# Side-chain replacements in a minibinder against molybdenum cofactor guanylyltransferase

The target, molybdenum cofactor guanylyltransferase from Desulfuromonadales: MKFGSAVILAGGKSRRMGFDKQFLQVKNHYLLCHHGEQLAALFDKIIVVSNTPELYRETPFVVVSDEIRDKGPLGGIHIGLKTAVSDYVYFLACDMPNINLDYIRYMRQCLESSPARACITRFGDWIEPFNAFYSRDLVAAIEDYLGAGHHSLFRFLKSLATHYVSEQQARHFSPDWRMFLNLNTREDFEKWRRQGPGLGFHAPSCAASR

The starting binder, 73 residues long: MSPSEELVELIADEDVDPEELTARLARLYRELLEEAGTERGRNEIRQRIRRAADLDTEDSDLVEDVLDEVDAE

A model of the two together, with the target as the first chain:
């Protein structure tokens, strides 16, 4: 109940990649479905925020679309939190190919020992808003913020009582920062794919060959 | 406030007009490029600015134009 839900944000176009990132494939399986299989080790409910629910018809995912359209990533976070059943909800963008389960466990421990409204990683003066936990109690705050005409994710997050994980601490789990890598181009994807993503795919329901 | 922190605040500023965004972003970007000292560091700065713009501003095309213009110097 405290940490049982994860959300994969599958929306968003990549101008540099030229196609919808939720269609990225590894060994004839969608990358996003591979994410769901990995996250199932830690989460009871996997939610996908997507405008193409038919893509996930044969998956165990709960698929929802944005209720607050055209409001950027806060819209996706909002519907993900509304759909979740846990106090804290893990958020990942579909273009982040390297899931680190030990780091997710670590962030859970941080929130257990020092409750906050989010657990977010710093990189210098920057933050990593995905591969992060958000409290489900943020739904009303997001609604108020968007309803007042605002849309900035960074300003919204800056206003929260947040548990920040330092860059130094995060690098104990990912010295090369791979757990925050975003695939922005076909070259990025091909380079990442050649290095071997690690875990085998076992679930034929996510097969891309259709 | 560091230049990277100021840049994040600028990108998140919903009230800044495009002319002000252009001028301030160009200045901050040049400062960050000078501080980086390596091509790897400069590439990281570009990627972070582009990611922040994609997530947080309606003016992401303007941000791209500024980065390209400064890079061409």
């Amino acid at each position: 109940m405290k940490f049982g839900s994860a959300v994969i944000l599958a929306g968003g176009k990549s101008r540099r990649m030229g196609f919808d990132k939720q269609f990225l494939q590894v060994k004839n399986h969608y990358l996003l479905c591979h994410h769901g299989e990995q996250l199932a080790a830690l989460f009871d409910k996997i939610i996908v925020v997507s405008n193409t629910p038919e893509l996930y018809r044969e998956t165990p995912f709960v698929v929802v679309s944005d209720e607050i359209r055209d409001k950027g990533p806060l819209g996706g976070i909002h519907i993900g939190l509304k759909t979740a059943v846990s106090d804290y909800v893990y958020f990942l963008a579909c273009d982040m190919p390297n899931i680190n389960l030990d780091y997710i466990r670590y962030m859970r421990q941080c929130l257990e020992s020092s409750p906050a409204r989010a657990c977010i990683t710093r990189f210098g003066d920057w933050i990593e808003p995905f591969n992060a936990f958000y409290s489900r109690d943020l739904v009303a705050a997001i609604e108020d913020y968007l309803g007042a005409g605002h849309h900035s994710l960074f300003r919204f997050l800056k206003s929260l009582a947040t548990h920040y994980v330092s860059e130094q601490q995060a690098r104990h789990f990912s010295p090369d920062w791979r757990m925050f890598l975003n695939l922005n181009t076909r070259e990025d994807f091909e380079k990442w794919r050649r290095q071997g993503p690690g875990l085998g795919f076992h679930a034929p329901s996510c097969a891309a060959s259709r | 406030m560091s230049p990277s922190e100021e840049l994040v605040e600028l990108i998140a500023d919903e009230d800044v007009d495009p002319e002000e965004l252009t001028a301030r972003l160009a200045r901050l970007y040049r400062e960050l490029l000078e501080e980086a000292g390596t091509e790897r560091g400069r590439n990281e700065i570009r990627q972070r600015i582009r990611r922040a713009a994609d997530l947080d501003t309606e003016d992401s095309d303007l941000v791209e134009d500024v980065l390209d213009e400064v890079d061409a110097e």

Binder helices 1 and 3 meet over target Trp126 and Phe154. Beside this aromatic patch, the binder hydrogen-bonds to the target stretch from His150 to Phe154, while target Arg15, Arg16, Asp125, Glu128 and Lys158 bring charge to the site. All structures and binding changes here come from computation, not measurement. Every replacement is made in the binder.

## 1. Val8→Ala

Val8→Ala renders the binder less potent in predicted binding than the starting design. Both side chains reach from helix 1 to target Trp126 and Phe154, but alanine, two methyl groups smaller, probably covers the rings less fully. Val8 stays.

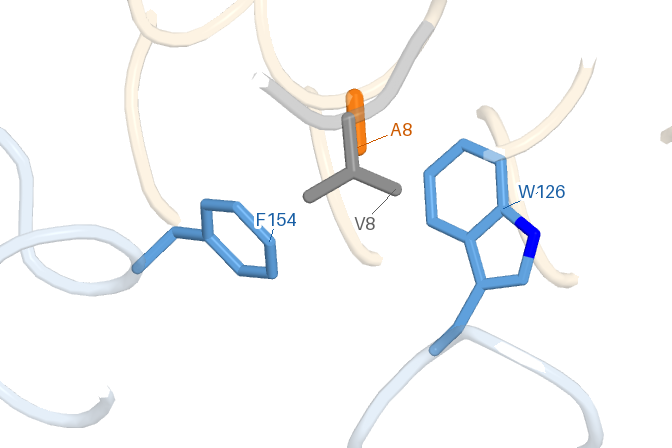
Val8→Ala beside target Trp126 and Phe154, with the old side chain gray, the new one orange and target residues blue. Throughout, dashed lines are the polar contacts of just the one model drawn; the description keeps to bonds found in a majority of the models.

## 2. Asp56→Asn

The Asp56→Asn mutant is predicted to engage the target more strongly than the running best does. Like aspartate, this helix 3 asparagine hydrogen-bonds to target Ser152 and the backbone of Leu153 and Phe154. It adds a backbone hydrogen bond with target His151, though it stops packing against Leu153. A neutral amide may keep the polar network while costing less to remove from water. Asn56 is carried forward.

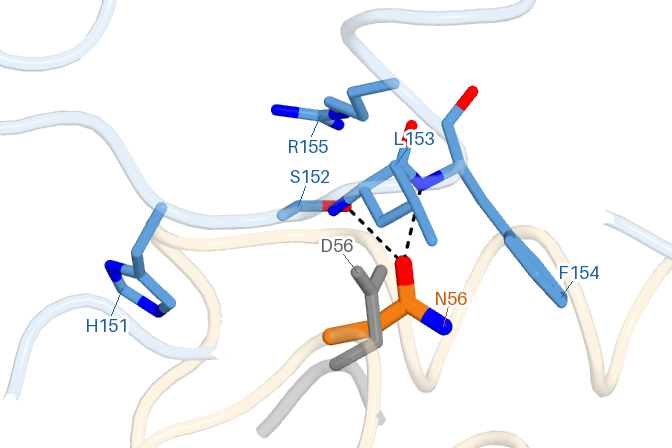
Asp56→Asn with target His151 through Arg155.

## 3. Glu58→Asp

With Glu58→Asp, modelled binding is about as tight as that of the running best. The loop glutamate rests against target His151, which the shorter aspartate hardly reaches, so that packing seems to contribute little. Glu58 stays.

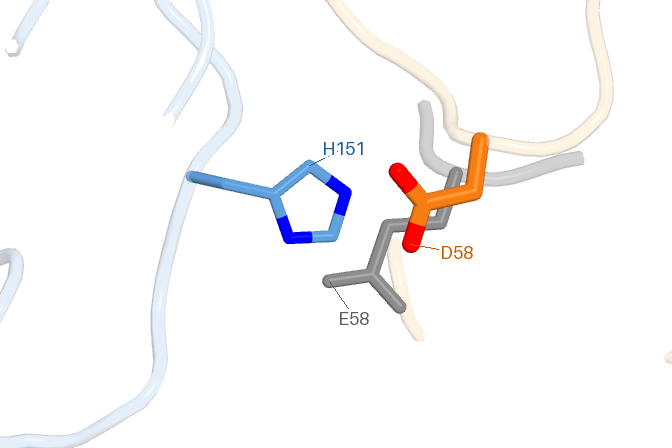
Glu58→Asp near target His151.

## 4. Thr57→Tyr

If the binder acquires Thr57→Tyr, the complex is expected to be far less stable. Threonine only grazes target His151, and tyrosine finds no lasting partner. Binder Glu58 now lies near the like-charged target Asp70, hinting that the bulky ring rearranges the loop. Thr57 stays.

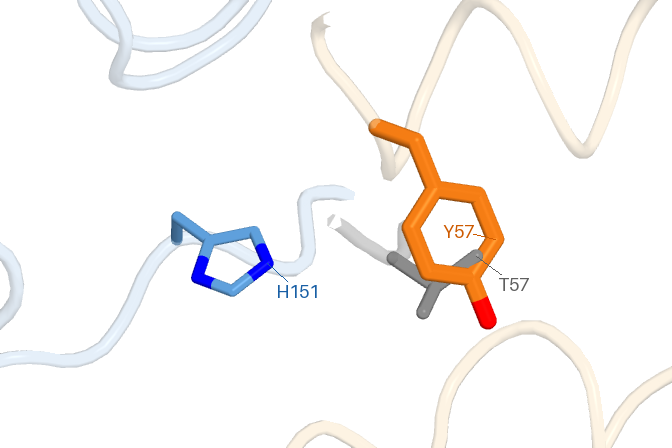
Thr57→Tyr near target His151.

## 5. Arg50→Asp

For predicted binding, Arg50→Asp is very harmful. On helix 3, it trades a like-charge contact with target Arg16 for a salt bridge and adds a hydrogen bond to target Asn184. However, the carboxylate sits near target Asp188, binder Arg48 loses its salt bridge to target Glu128, and binder Asn56 loses its hydrogen bond to target Ser152. These costs may outweigh the local gain. Arg50 stays.

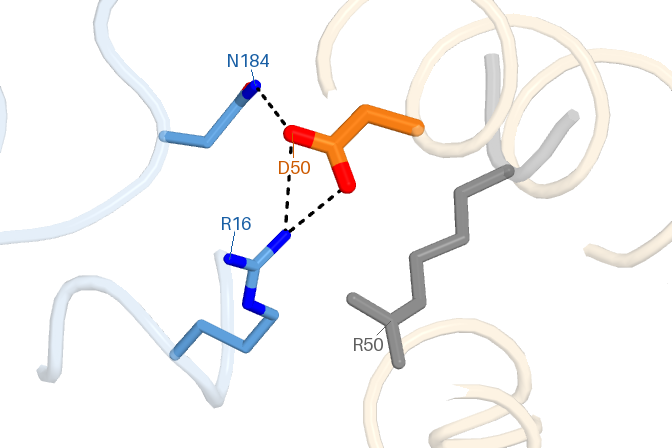
Arg50→Asp with target Arg16 and Asn184.

## 6. Glu14→Pro

Should the binder carry Glu14→Pro, its predicted affinity falls. The loop glutamate hydrogen-bonds to target Tyr145, His150 and the backbone of His151 and Ser152. Proline has no polar side chain to take over and merely brushes target Arg155, which likely explains the drop. Glu14 stays.

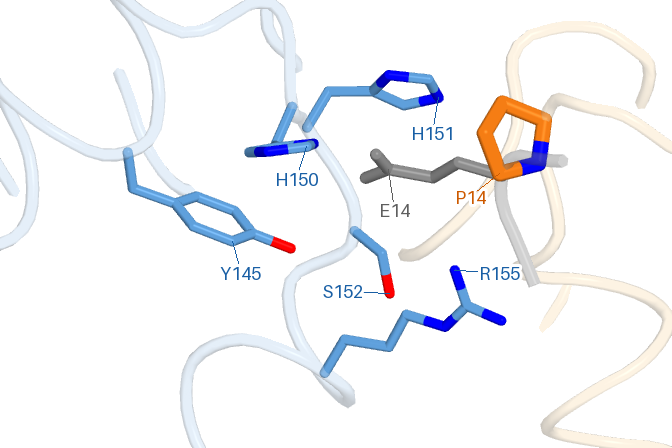
Glu14→Pro with target Tyr145, His150, His151, Ser152 and Arg155.

## 7. Ala53→Ile

Ala53→Ile makes the binder far less potent in modelled binding. Neither residue keeps contact with the target, so the effect appears indirect. The branched side chain may crowd helix 3 against the rest of the binder, consistent with helix 1 losing its links to target Arg155 and Lys158. Ala53 stays.

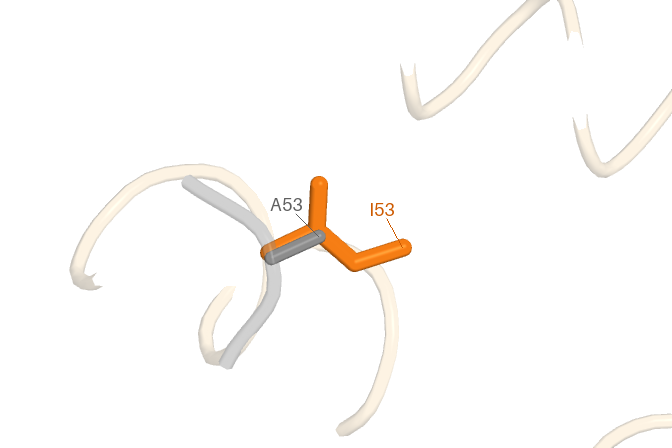
Ala53→Ile, with no target residue near enough to be drawn.

## 8. Asn56→Ile

The Asn56→Ile mutant is computed to engage the target far less strongly than the running best does. Isoleucine's hydrocarbon side chain cannot reproduce the hydrogen bonds to target Ser152, Leu153 and Phe154, and it settles on nothing else. The binder shifts, and its Ser2 and Ser4 release target Asp125, suggesting that position 56 anchors the whole arrangement. Asn56 stays.

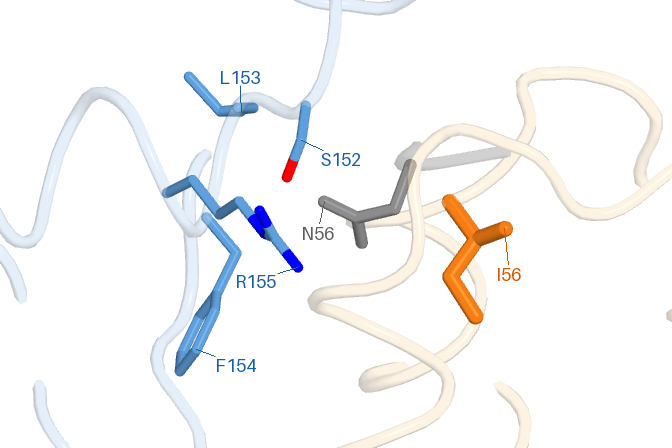
Asn56→Ile with target Ser152 through Arg155.

## 9. Glu5→Asn

With Glu5→Asn, the binder is predicted to hold the target much as the running best does. This helix 1 position still lies against target Asp125, now with a backbone hydrogen bond and without the like charge. Removing the repulsion is apparently too little to matter. The running best is unchanged.

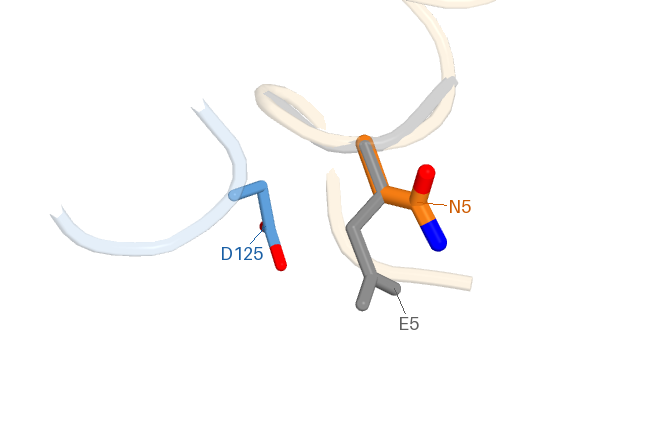
Glu5→Asn beside target Asp125.

## 10. Glu5→Arg

If the binder acquires Glu5→Arg, the modelled complex is more stable. Arginine makes the same contacts with target Asp125 as asparagine does, so its advantage may be a positive charge near that carboxylate, although no salt bridge forms between them. Target Arg155 also changes partners, from binder Ala12 and Asp13 to Glu14. Arg5 is carried forward.

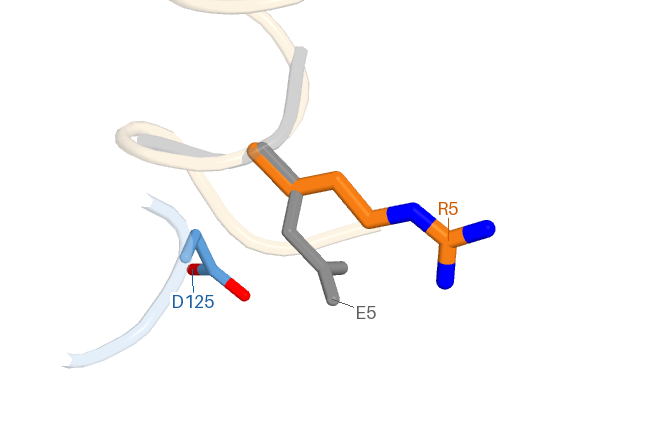
Glu5→Arg beside target Asp125.

## 11. Ala52→His

For computed binding, Ala52→His is beneficial. Both residues contact target Trp126 and Phe154 from helix 3, but an imidazole ring plausibly offers these aromatics more surface than a methyl group. Binder Ala12 now also touches target Phe154, while binder Glu14 gives up its links to target Tyr145 and Arg155. His52 is carried forward.

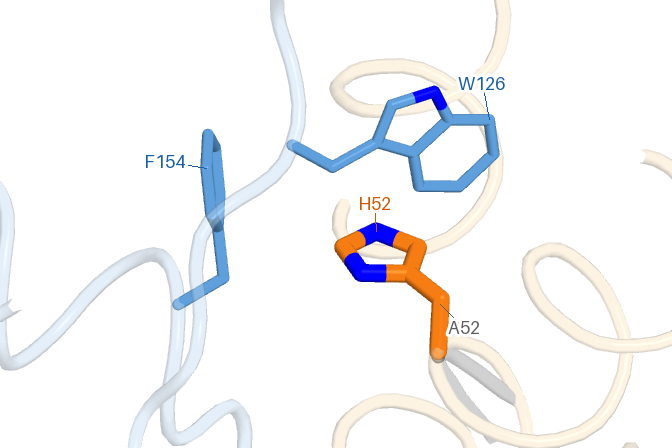
Ala52→His with target Trp126 and Phe154.

## 12. Glu58→Leu

Should the binder carry Glu58→Leu, its expected affinity falls. Contact with target His151 disappears, as does the backbone hydrogen bond between binder Leu55 and target Leu153. Since aspartate is tolerated with little contact, this loop position probably depends more on polarity or charge than on packing. Glu58 stays.

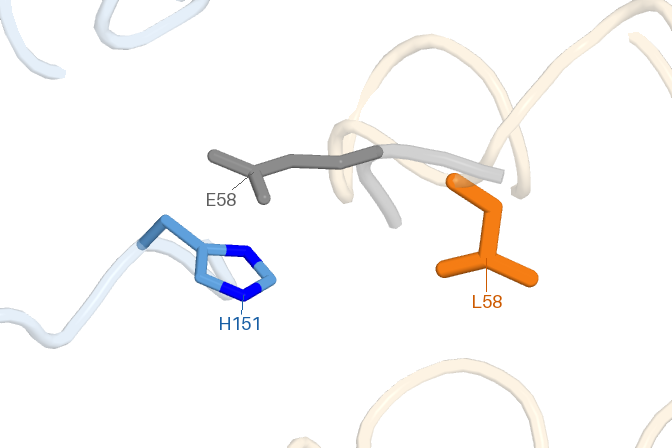
Glu58→Leu near target His151.

## 13. Arg50→Gln

Arg50→Gln leaves the binder about as potent in predicted binding. Glutamine still leans on target Arg16 and removes the like-charge pairing. Together with the aspartate mutant, this suggests that the apparent repulsion costs little, whereas a short acidic side chain is disruptive. Arg50 stays.

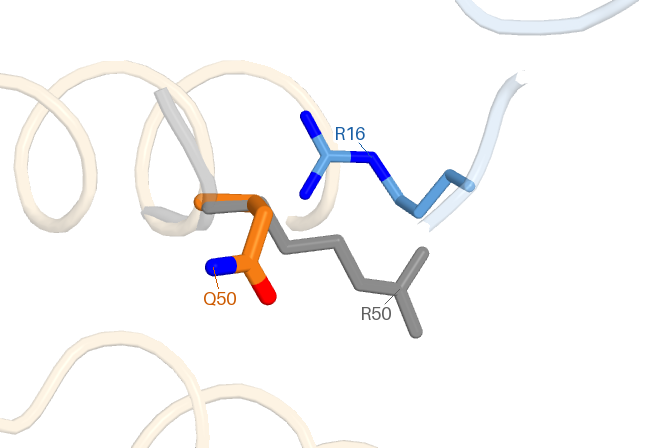
Arg50→Gln beside target Arg16.

## 14. Val8→Trp

The Val8→Trp mutant is predicted to engage the target far less strongly than the running best does. The indole keeps contact with target Trp126 and Phe154 and reaches Asp125, but binder Leu7 comes away from target Trp126. With alanine also unfavorable, the space seems sized for something like valine. Val8 stays.

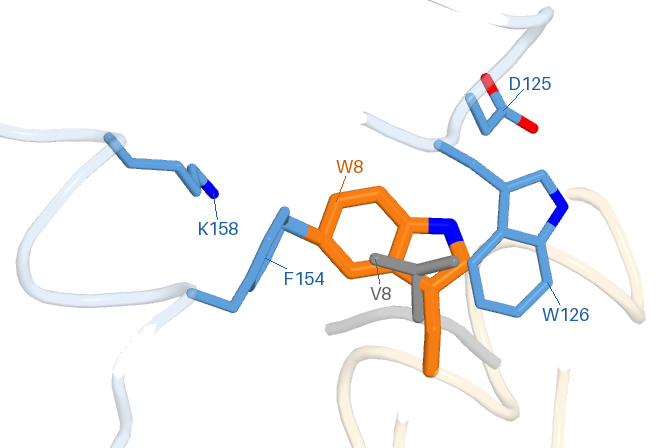
Val8→Trp with target Asp125, Trp126, Phe154 and Lys158.

## 15. Leu55→Tyr

With Leu55→Tyr, computed binding roughly matches that of the running best. The helix 3 tyrosine preserves leucine's packing against target Pro73, Pro129 and Phe130 and its backbone hydrogen bond to target Leu153, which it now packs against too. This patch seems to accept a ring without rewarding it. Leu55 stays.

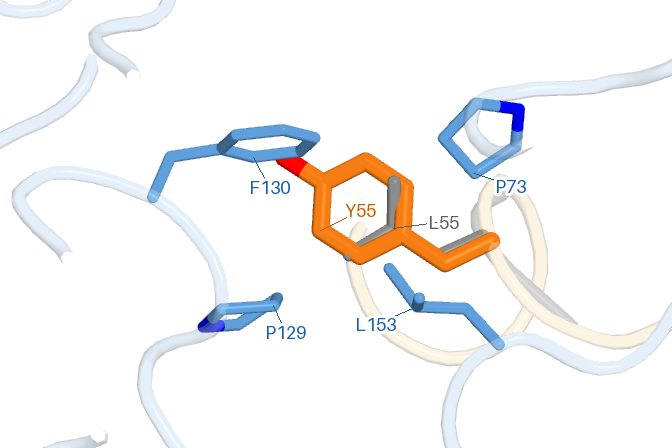
Leu55→Tyr with target Pro73, Pro129, Phe130 and Leu153.

## 16. Arg51→Leu

If the binder acquires Arg51→Leu, the predicted complex is less stable. From helix 3, arginine forms a salt bridge with target Glu128 and a hydrogen bond with target Asn182, while leucine scarcely reaches either. A new salt bridge between binder Asp65 and target Arg15 apparently fails to compensate. Arg51 stays.

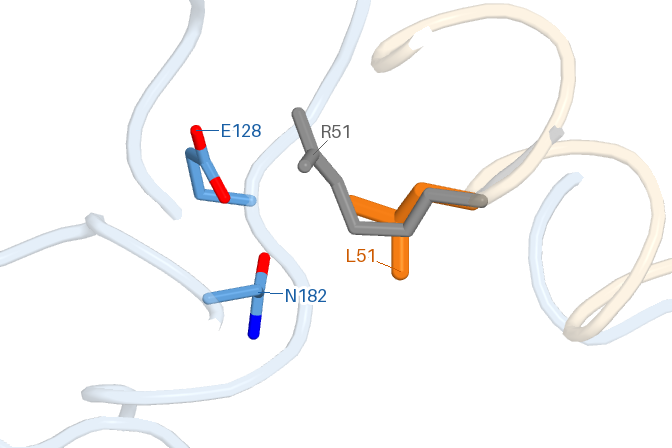
Arg51→Leu with target Glu128 and Asn182.

## What this target wants from a binder

The best design combines Glu5→Arg, Ala52→His and Asp56→Asn. Its predicted binding is far better than that of the starting design, and its interface is modelled with confidence.

Final sequence: MSPSRELVELIADEDVDPEELTARLARLYRELLEEAGTERGRNEIRQRIRRHADLNTEDSDLVEDVLDEVDAE

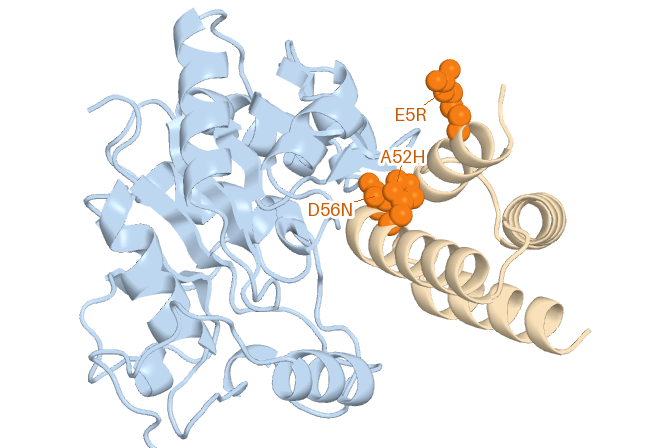
The whole final complex, with the target pale blue, the binder pale orange and the side chains that differ from the start as orange spheres.

The predictions favor closely fitted cover for target Trp126 and Phe154, with a medium-sized hydrophobic side chain at binder position 8 and histidine over alanine at 52. Leucine or tyrosine at binder position 55 serves the neighboring nonpolar patch.

Around that core, they favor polar partners: binder Glu14 and the neutral amide of Asn56 for target His150 through Phe154, binder Arg51 for target Glu128 and Asn182, and a positive side chain at binder position 5 near target Asp125. Binder position 50 accepts arginine or glutamine, and 58 accepts either acidic residue.

In the binder, the predictions disfavor a much smaller or larger residue at 8, proline at 14, hydrophobic replacements at 51, 56 and 58, and added bulk at 53 or 57, even though those two make little or no target contact. They also disfavor aspartate at 50, where an attractive new salt bridge comes with losses elsewhere in the interface.